The site on the CGCGG family rSAM-modified RiPP protein from Haloarcula poses a mixed chemical problem. Its strands display polar side chains among small valines, and the neighbouring loop of glycine and cysteine offers little but backbone. A binder must satisfy hydrogen bonds while finding enough nonpolar surface to bury.

The target sequence is: MSHSHEDVSPVTTEVHDNSWSANLETPAHADDLDMVVEQAIDAVEKTTVGNHVNLVSHADHGHPDTYLFDALADVFGETISTEYVQQCGCGGHVTRVHREA

The starting nanobody, numbered sequentially along its chain, is: QVQLQESGGGLVQAGGSLRLSCAASGSIDELWDMGWYRQAPGKLRELVAAISSGGSTKYADSVKGRFTISRDNAKNTVYLQMNSLKAEDTAVYYCNASRFNEETFESYWGQGTQVTVSS

Predicted structure:
């Protein structure tokens, strides 16, 4: 209950004109699922149409299809497509979000 | 342009051992992470064991103490020693090579090798 929108810093300050990866697997992310979701949304917002972002989430929150896919769909609807890629060797989960529109 | 070839799978009785090998070729070097994943029918593919470019290892909780991953960087080959095998270890085992670069995540998979553990 100590977290709010005003407490969440973006993972990037730039709009990305190329496909890229956002690290959502830091110790702070492991302790704060709301931060993961808010920064995931921000990372997608900062990805230009025709590109994708790989969101790397911490294994402690489980598989991202249980919490992240619906959250992204609620915000972006049909303007994105979301796919689960794999666990990385670090144990985290890689979700690729394509900006379609 | 990375090709991965698994070998060493087969049928083994519970309590037995197998050693899987994965030889990588093509545009790969010691800077890639390599690992073993498995998929049983009706289940998602899951990480079993991984070894980073720096030599750090990661294991699924279900295999810790029974499986050991190792790598031979000179041969670009990764091994999985599987001891004390259980029926729940039955799956197709896939080798993976992956890395993050500045712009994206690259990942390549082998064709898989079947491991079947009979009771």
């Amino acid at each position: 209950m100590s977290h709010s929108h005003e407490d969440v810093s973006p993972v990037t300050t730039e709009v990305h004109d190329n496909s890229w990866s956002a690290n959502l697997e830091t110790p702070a992310h492991a302790d704060d699922l709301d931060m993961v979701v808010e920064q995931a949304i921000d990372a997608v917002e900062k990805t230009t149409v025709g590109n994708h972002v790989n969101l790397v989430s911490h294994a402690d929150h489980g598989h991202p299809d249980t919490y992240l896919f619906d959250a992204l769909a609620d915000v972006f609807g049909e303007t994105i497509s979301t796919e689960y890629v794999q666990q990385c060797g670090c144990g985290g989960h890689v979700t690729r979000v394509h900006r379609e529109a | 342009q990375v090709q991965l070839q698994e070998s060493g799978g087969g049928l083994v009785q519970a309590g037995g051992s197998l050693r899987l090998s994965c030889a990588a070729s093509g545009s790969i070097d010691e800077l890639w992470d390599m690992g073993w994943y498995r998929q049983a029918p009706g289940k998602l593919r899951e990480l079993v064991a991984a070894i980073s470019s720096g030599g750090s290892t990661k294991y699924a909780d279900s295999v810790k103490g029974r499986f050991t991953i190792s790598r031979d960087n000179a041969k670009n080959t990764v091994y999985l020693q599987m001891n004390s095998l259980k029926a729940e270890d039955t799956a197709v085992y896939y080798c993976n090579a992956s890395r993050f670069n500045e712009e994206t995540f690259e990942s390549y998979w082998g064709q898989g090798t079947q491991v079947t553990v009979s009771s």

All structures and binding changes here are computed, with none measured.

In the starting model, binder Tyr37, Asn96, Ser107 and Trp109 surround target Gln86, while Tyr37 and Leu47 hold target Gln87. CDR2 meets target Gly89 and Cys90, and CDR3 lays Phe100 and Phe105 across the strands.

Predicted binding under Ser98Met + Phe100Ile is improved. Ser98 only grazes target Gln86, whereas the longer, flexible methionine lies against both Gln86 and Cys88. Ile100 keeps target Ser21 but gives up Val56. Binder Glu102 gains a backbone pairing with target Ser21, although it nears the like charge of target Glu14, and binder Thr104 and Phe105 lose hydrogen bonds. The new packing and pairing plausibly outweigh the losses, and both substitutions enter the current lead.

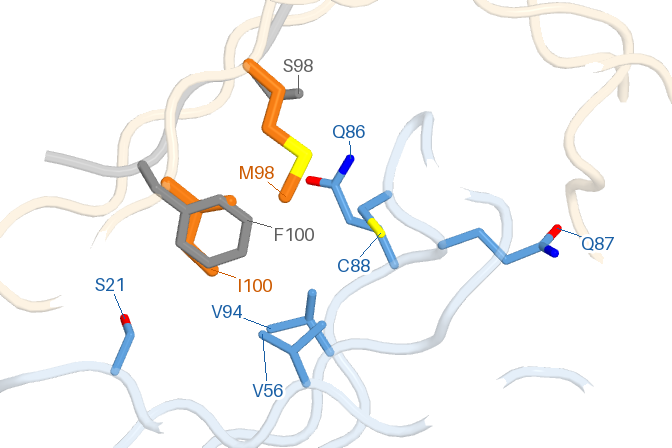
Ser98Met + Phe100Ile near target Ser21, Val56, Gln86 and Cys88, with old side chains gray, new ones orange and target residues blue. Only one of the repeated predictions is pictured each time, with dashes for its possible hydrogen bonds; the discussion ignores those that don't recur across predictions.

With Asn101Thr + Ser107Tyr, the consequence is that modelled binding worsens sharply. In the current lead, Asn101 bonds through its backbone to target Ser21, and Ser107 bonds to target Gln86. The candidate cannot be placed reliably, so its contacts are unknown, but a tyrosine ring may be too large to stand in for serine.

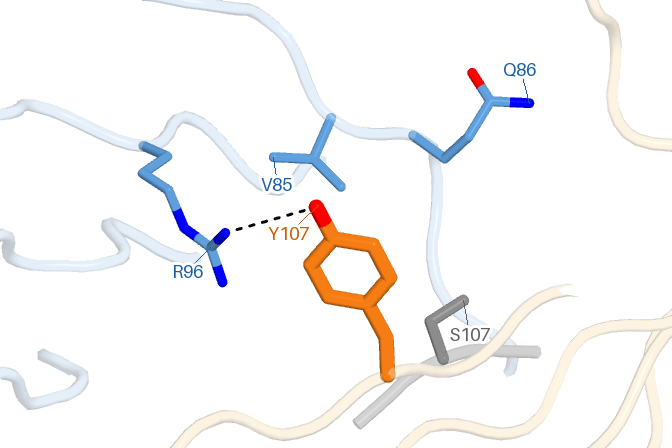
Ser107Tyr beside target Val85, Gln86 and Arg96.

For this binder, Asn96Asp + Glu102Tyr is predicted to hinder binding severely. No trustworthy pose emerges. Aspartate lacks the amide donor that Asn96 can offer target Gln86, and tyrosine, while removing the charge near target Glu14, adds bulk where the binder backbone pairs with target Ser21. Either could be responsible.

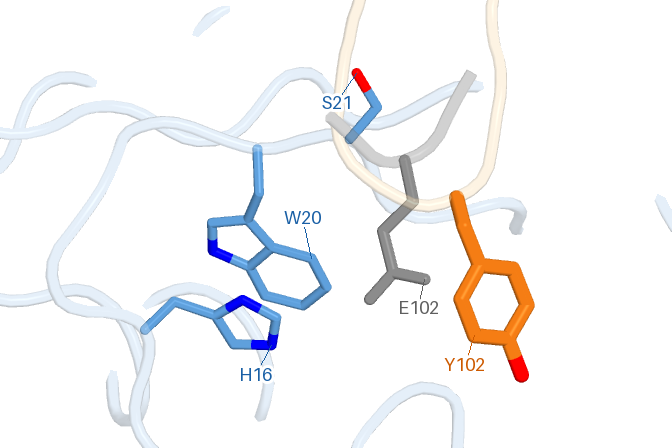
Glu102Tyr with target His16, Trp20 and Ser21.

When Lys58Asn + Asn101Arg is introduced into the current lead, computed binding is essentially unchanged. Lys58 rests on target Cys90, whereas Asn58 hydrogen-bonds to the backbone of target Gly89 and Cys90. Arg101, however, loses the backbone bond to target Ser21. Gain and loss may cancel, and the pair is not adopted.

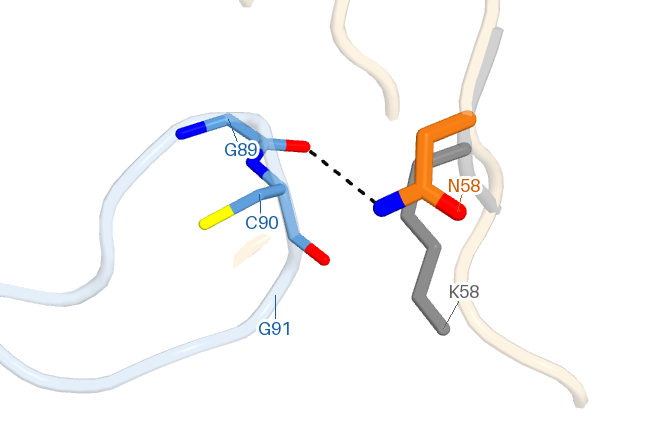
Lys58Asn beside target Gly89, Cys90 and Gly91.

Judged against the current lead, Asn101Phe + Phe105Trp confers greatly diminished predicted binding. Phe105 sits among target Asn54, Val85, Val94 and Arg96, where a larger indole may not fit, and a ring at binder position 101 could disturb the bond to target Ser21. Without a dependable pose, both ideas remain conjecture.

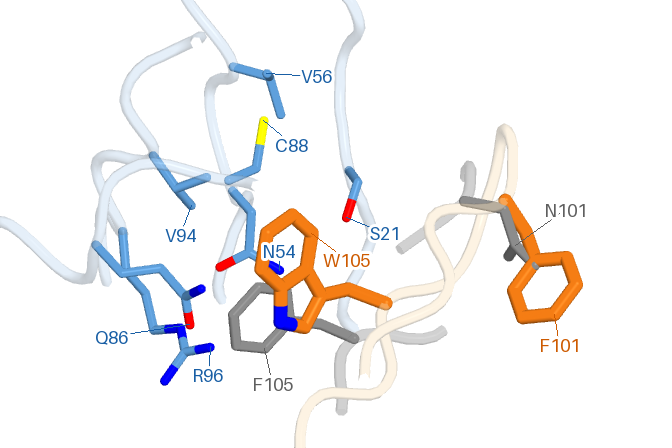
Asn101Phe + Phe105Trp among target Ser21, Asn54, Val94 and Arg96.

Modelled binding under Ala50Val + Ser107Ala is heavily impaired, and the binder's placement is uncertain. Ala50 lies against target Gly89, where a branched valine could crowd the loop. Alanine at binder position 107 lacks the hydroxyl that bonds to target Gln86.

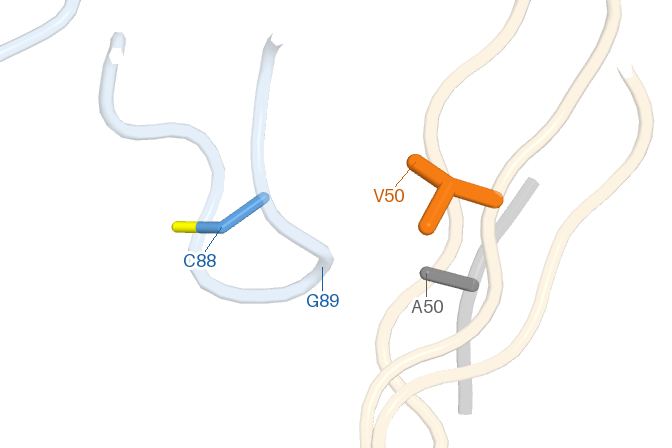
Ala50Val next to target Cys88 and Gly89.

For Gly54Leu + Met98Ser, the computed result is that binding worsens greatly. Binder Gly54 has no lasting target contact, though leucine could restrict the shape of CDR2. Serine removes the reach that lets Met98 cover target Gln86 and Cys88. No reliable complex is available to separate these effects.

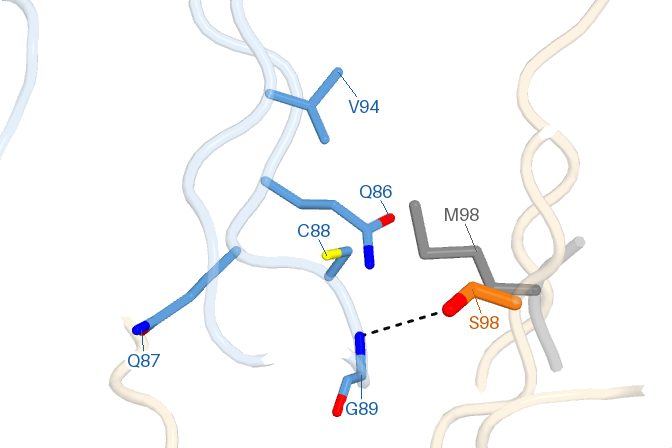
Met98Ser with target Gln86, Gln87 and Cys88.

For this binder, Glu102Asn + Glu103Gln hinders predicted binding. Removing the charge near target Glu14 might seem helpful, but Asn102 loses the backbone pairing with target Ser21, and Gln103 only brushes target Asn18 and Ser19. Binder Met98 also slips off target Gln86. These losses appear to outweigh any electrostatic relief.

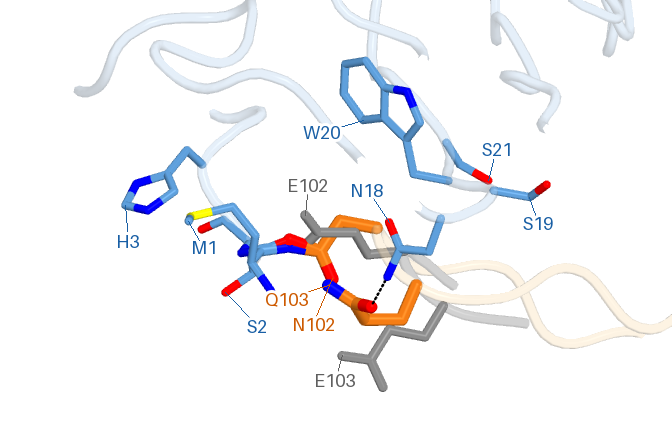
Glu102Asn + Glu103Gln near target Asn18, Ser19, Trp20 and Ser21.

When Asn96Tyr + Phe105Tyr + Ser107Thr is introduced, binding is expected to be much weaker. Binder positions 96 and 107, both hydrogen-bond partners of target Gln86, grow bulkier, and the ring beside target Val85 and Val94 gains a hydroxyl. Crowding is plausible, but the pose is too uncertain to show it.

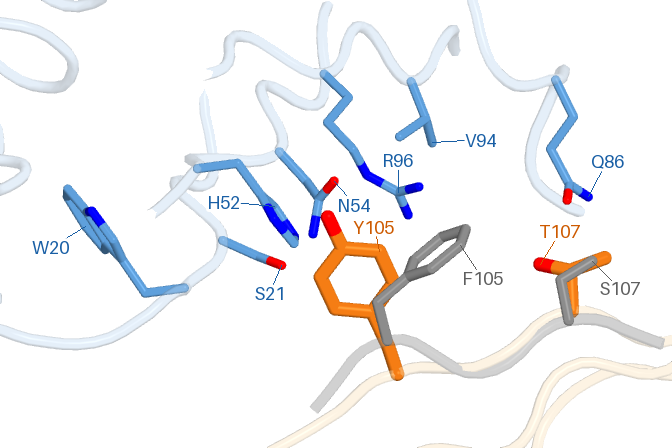
Phe105Tyr + Ser107Thr laid onto the earlier design's pose, near target Asn54, Gln86, Val94 and Arg96.

Against the current lead, Ile100Tyr + Phe105Ser confers far poorer modelled binding. Tyr100 reaches target Asn54 and Val94 and bonds to Gln86, while Ser105 trades the phenyl ring's packing for contacts that include hydrogen bonds to target His52 and Asn54. Despite these and other gains, binder Tyr37 and Leu47 lose contacts with target Gln87, and Met98 leaves target Gln86. New polar contacts seem a poor exchange for that central grip.

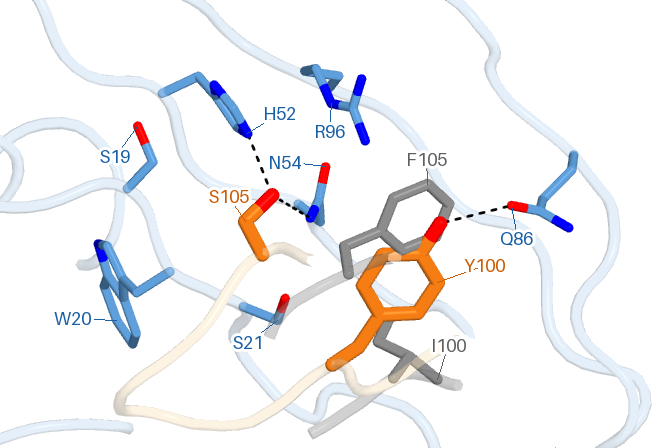
Ile100Tyr + Phe105Ser among target Ser21, His52, Asn54 and Gln86.

Computed binding under Thr57Leu + Lys58Asn is improved. Asn58 again replaces lysine's packing with hydrogen bonds to the backbone of target Gly89 and Cys90, a natural role for a short amide against an exposed loop. Leu57 makes no steady target contact. Since Lys58Asn is neutral alongside Asn101Arg, either arginine masks its benefit or leucine helps indirectly. This candidate becomes the current lead.

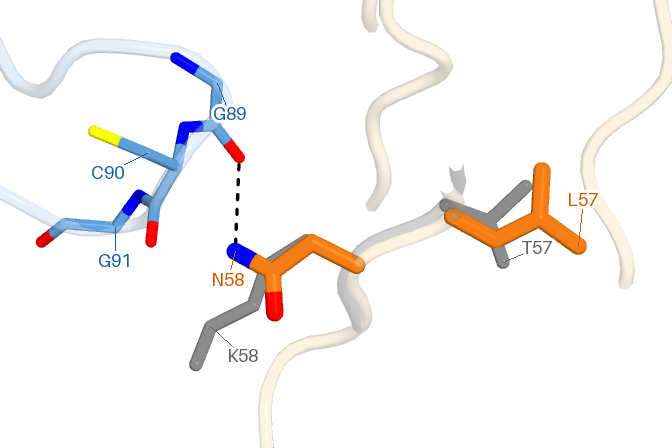
Thr57Leu + Lys58Asn beside target Gly89, Cys90 and Gly91.

With Asn58Arg + Ile100Leu, the prediction is that binding worsens markedly. Arg58 leans on target Gly91 and forfeits asparagine's hydrogen bonds, while Leu100 shifts from target Ser21 to Val56. Binder Tyr37 and Leu47 also lose contacts with target Gln87, suggesting that the disturbance spreads to the framework.

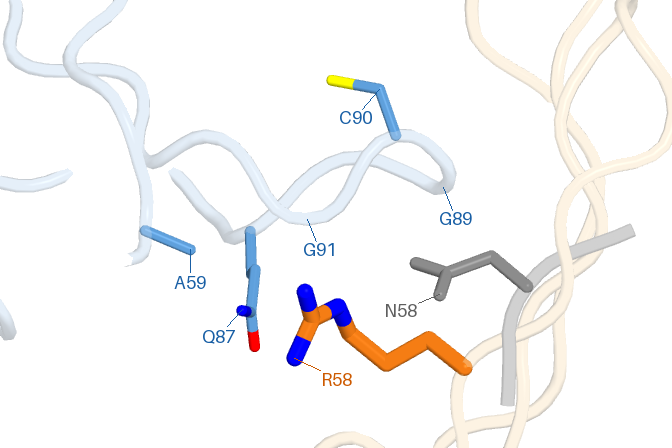
Asn58Arg near target Gln87, Gly89, Cys90 and Gly91.

For this binder, Met34Ile + Asn101Thr + Thr104Asp helps predicted binding. Asn101 only skims target Ser21 in the current lead, and Thr101 restores the backbone hydrogen bond. Binder position 34 has no steady target contact and position 104 stays marginal, but Asp33 now engages target Gly89, possibly repositioned by its new neighbour. Binder Phe105 loses target Asn54. All three substitutions are carried forward, with no way to divide the credit. Tolerance of Thr101 here points to Ser107Tyr as the likelier cause of that earlier pair's decline.

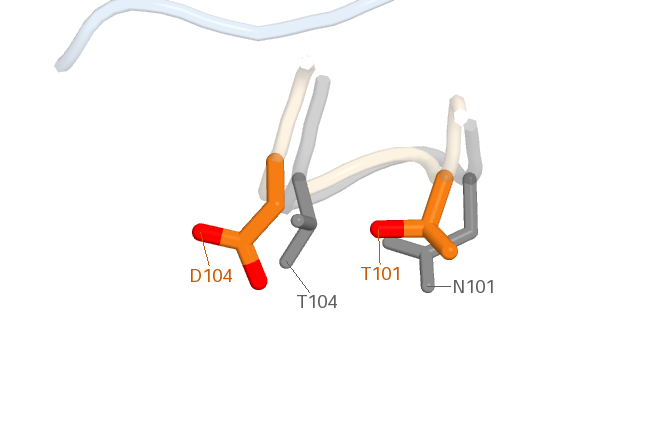
Asn101Thr + Thr104Asp, with no target residue close enough to be drawn.

When Asp33Asn + Ile100Phe + Phe105Ile is introduced into the current lead, modelled binding is weakened. Asn33 still touches target Gly89 but loses its hydrogen bond. Phe100 moves to target Val56 and Cys88, and Ile105 to target Asn54 and Val94. Binder Asp104 gains a salt bridge with target Arg96, apparently too little to offset lost backbone bonds at target Ser21 and Cys90.

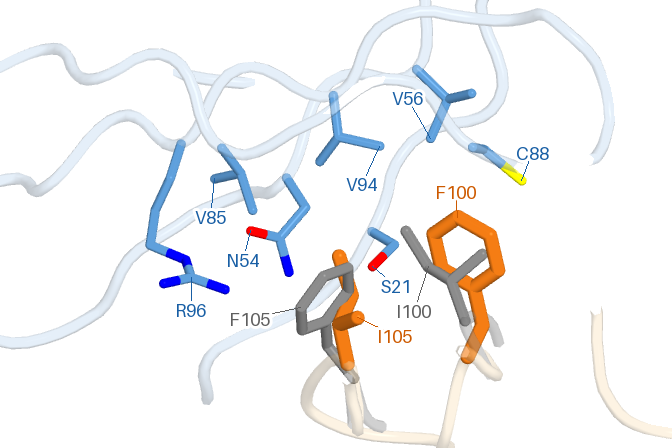
Ile100Phe + Phe105Ile among target Asn54, Val56, Cys88 and Val94.

Judged against the current lead, Glu102Asp + Phe105Gly confers diminished computed binding. Asp102 preserves the backbone pairing with target Ser21, so suspicion falls on Gly105, which abandons target Val85 and may loosen CDR3. New contacts from binder Met98 and Asp104 do not appear to compensate.

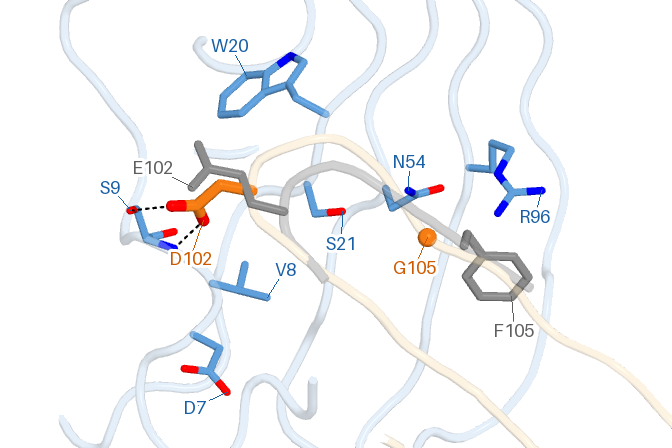
Glu102Asp + Phe105Gly near target Trp20, Ser21, Asn54 and Arg96.

Predicted binding under Met98Ser + Glu102Asn + Asp104Gln is strongly impaired. Asn102 keeps the pairing with target Ser21 this time, and Gln104 remains peripheral. The clearest loss is methionine's packing against target Gln86 and Cys88, making Met98Ser the likeliest cause, in keeping with the other candidate that carries it.

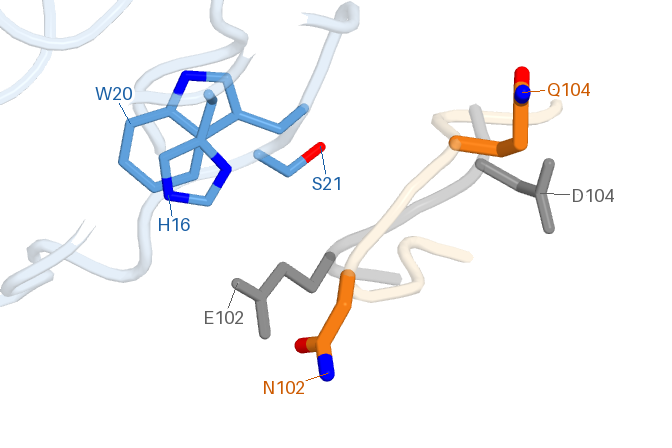
Glu102Asn + Asp104Gln with target His16, Trp20 and Ser21.

For Glu102Leu + Ser107Glu, the modelled consequence is that binding worsens steeply, with no credible pose. Glutamate puts a longer, charged group where Ser107 bonds to target Gln86, and Leu102 might unsettle the pairing with target Ser21. Neither effect is isolated.

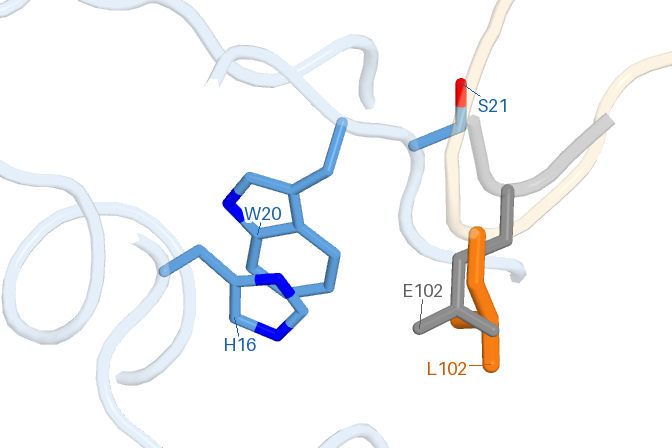
Glu102Leu beside target His16, Trp20 and Ser21.

For this binder, Ser56Ile + Ile100Leu is predicted to be binding-neutral. Binder position 56 has no persistent target contact either way, and Leu100 retains target Ser21 and Val94 while adding Val56. Leucine thus seems acceptable, which implicates Asn58Arg in their earlier pairing. The current lead is kept.

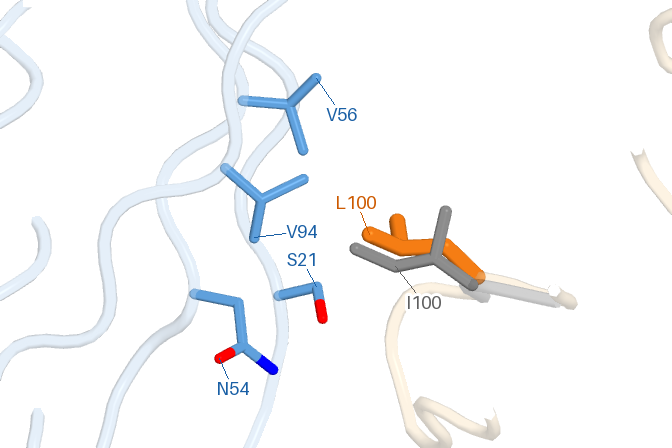
Ile100Leu among target Ser21, Asn54, Val56 and Val94.

The best design overall carries Met34Ile + Thr57Leu + Lys58Asn + Ser98Met + Phe100Ile + Asn101Thr + Thr104Asp. Its interface is modelled with confidence, and its predicted binding is far better than that of the starting nanobody.

Its sequence is: QVQLQESGGGLVQAGGSLRLSCAASGSIDELWDIGWYRQAPGKLRELVAAISSGGSLNYADSVKGRFTISRDNAKNTVYLQMNSLKAEDTAVYYCNAMRITEEDFESYWGQGTQVTVSS

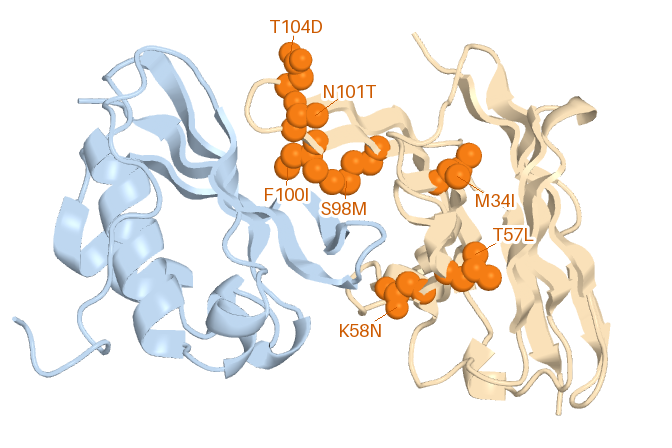
The whole final complex, with the target pale blue, the binder pale orange and side chains that differ from the start as orange spheres.

The predictions favor a binder that encloses target Gln86, with compact hydrogen-bonding side chains at Asn96 and Ser107, the ring of Trp109, and a long nonpolar Met98 that also reaches target Cys88. Every candidate that replaces Asn96, Met98 or Ser107 fares far worse, though always alongside other substitutions. Next to this cluster, binder Tyr37 and Leu47 hold target Gln87.

Along the target's Gly89 and Cys90, the models prefer short polar groups that bond to backbone, supplied by binder Asp33, Ser52 and Asn58, with a small Ala50 packed close. On the strands they favor an aliphatic residue at binder position 100, phenylalanine at 105, and a CDR3 shape that lets the backbone of positions 101 and 102 meet target Ser21. They disfavor added bulk or charge around target Gln86, arginine at binder position 58, and new peripheral contacts that come at the cost of central packing or backbone hydrogen bonds.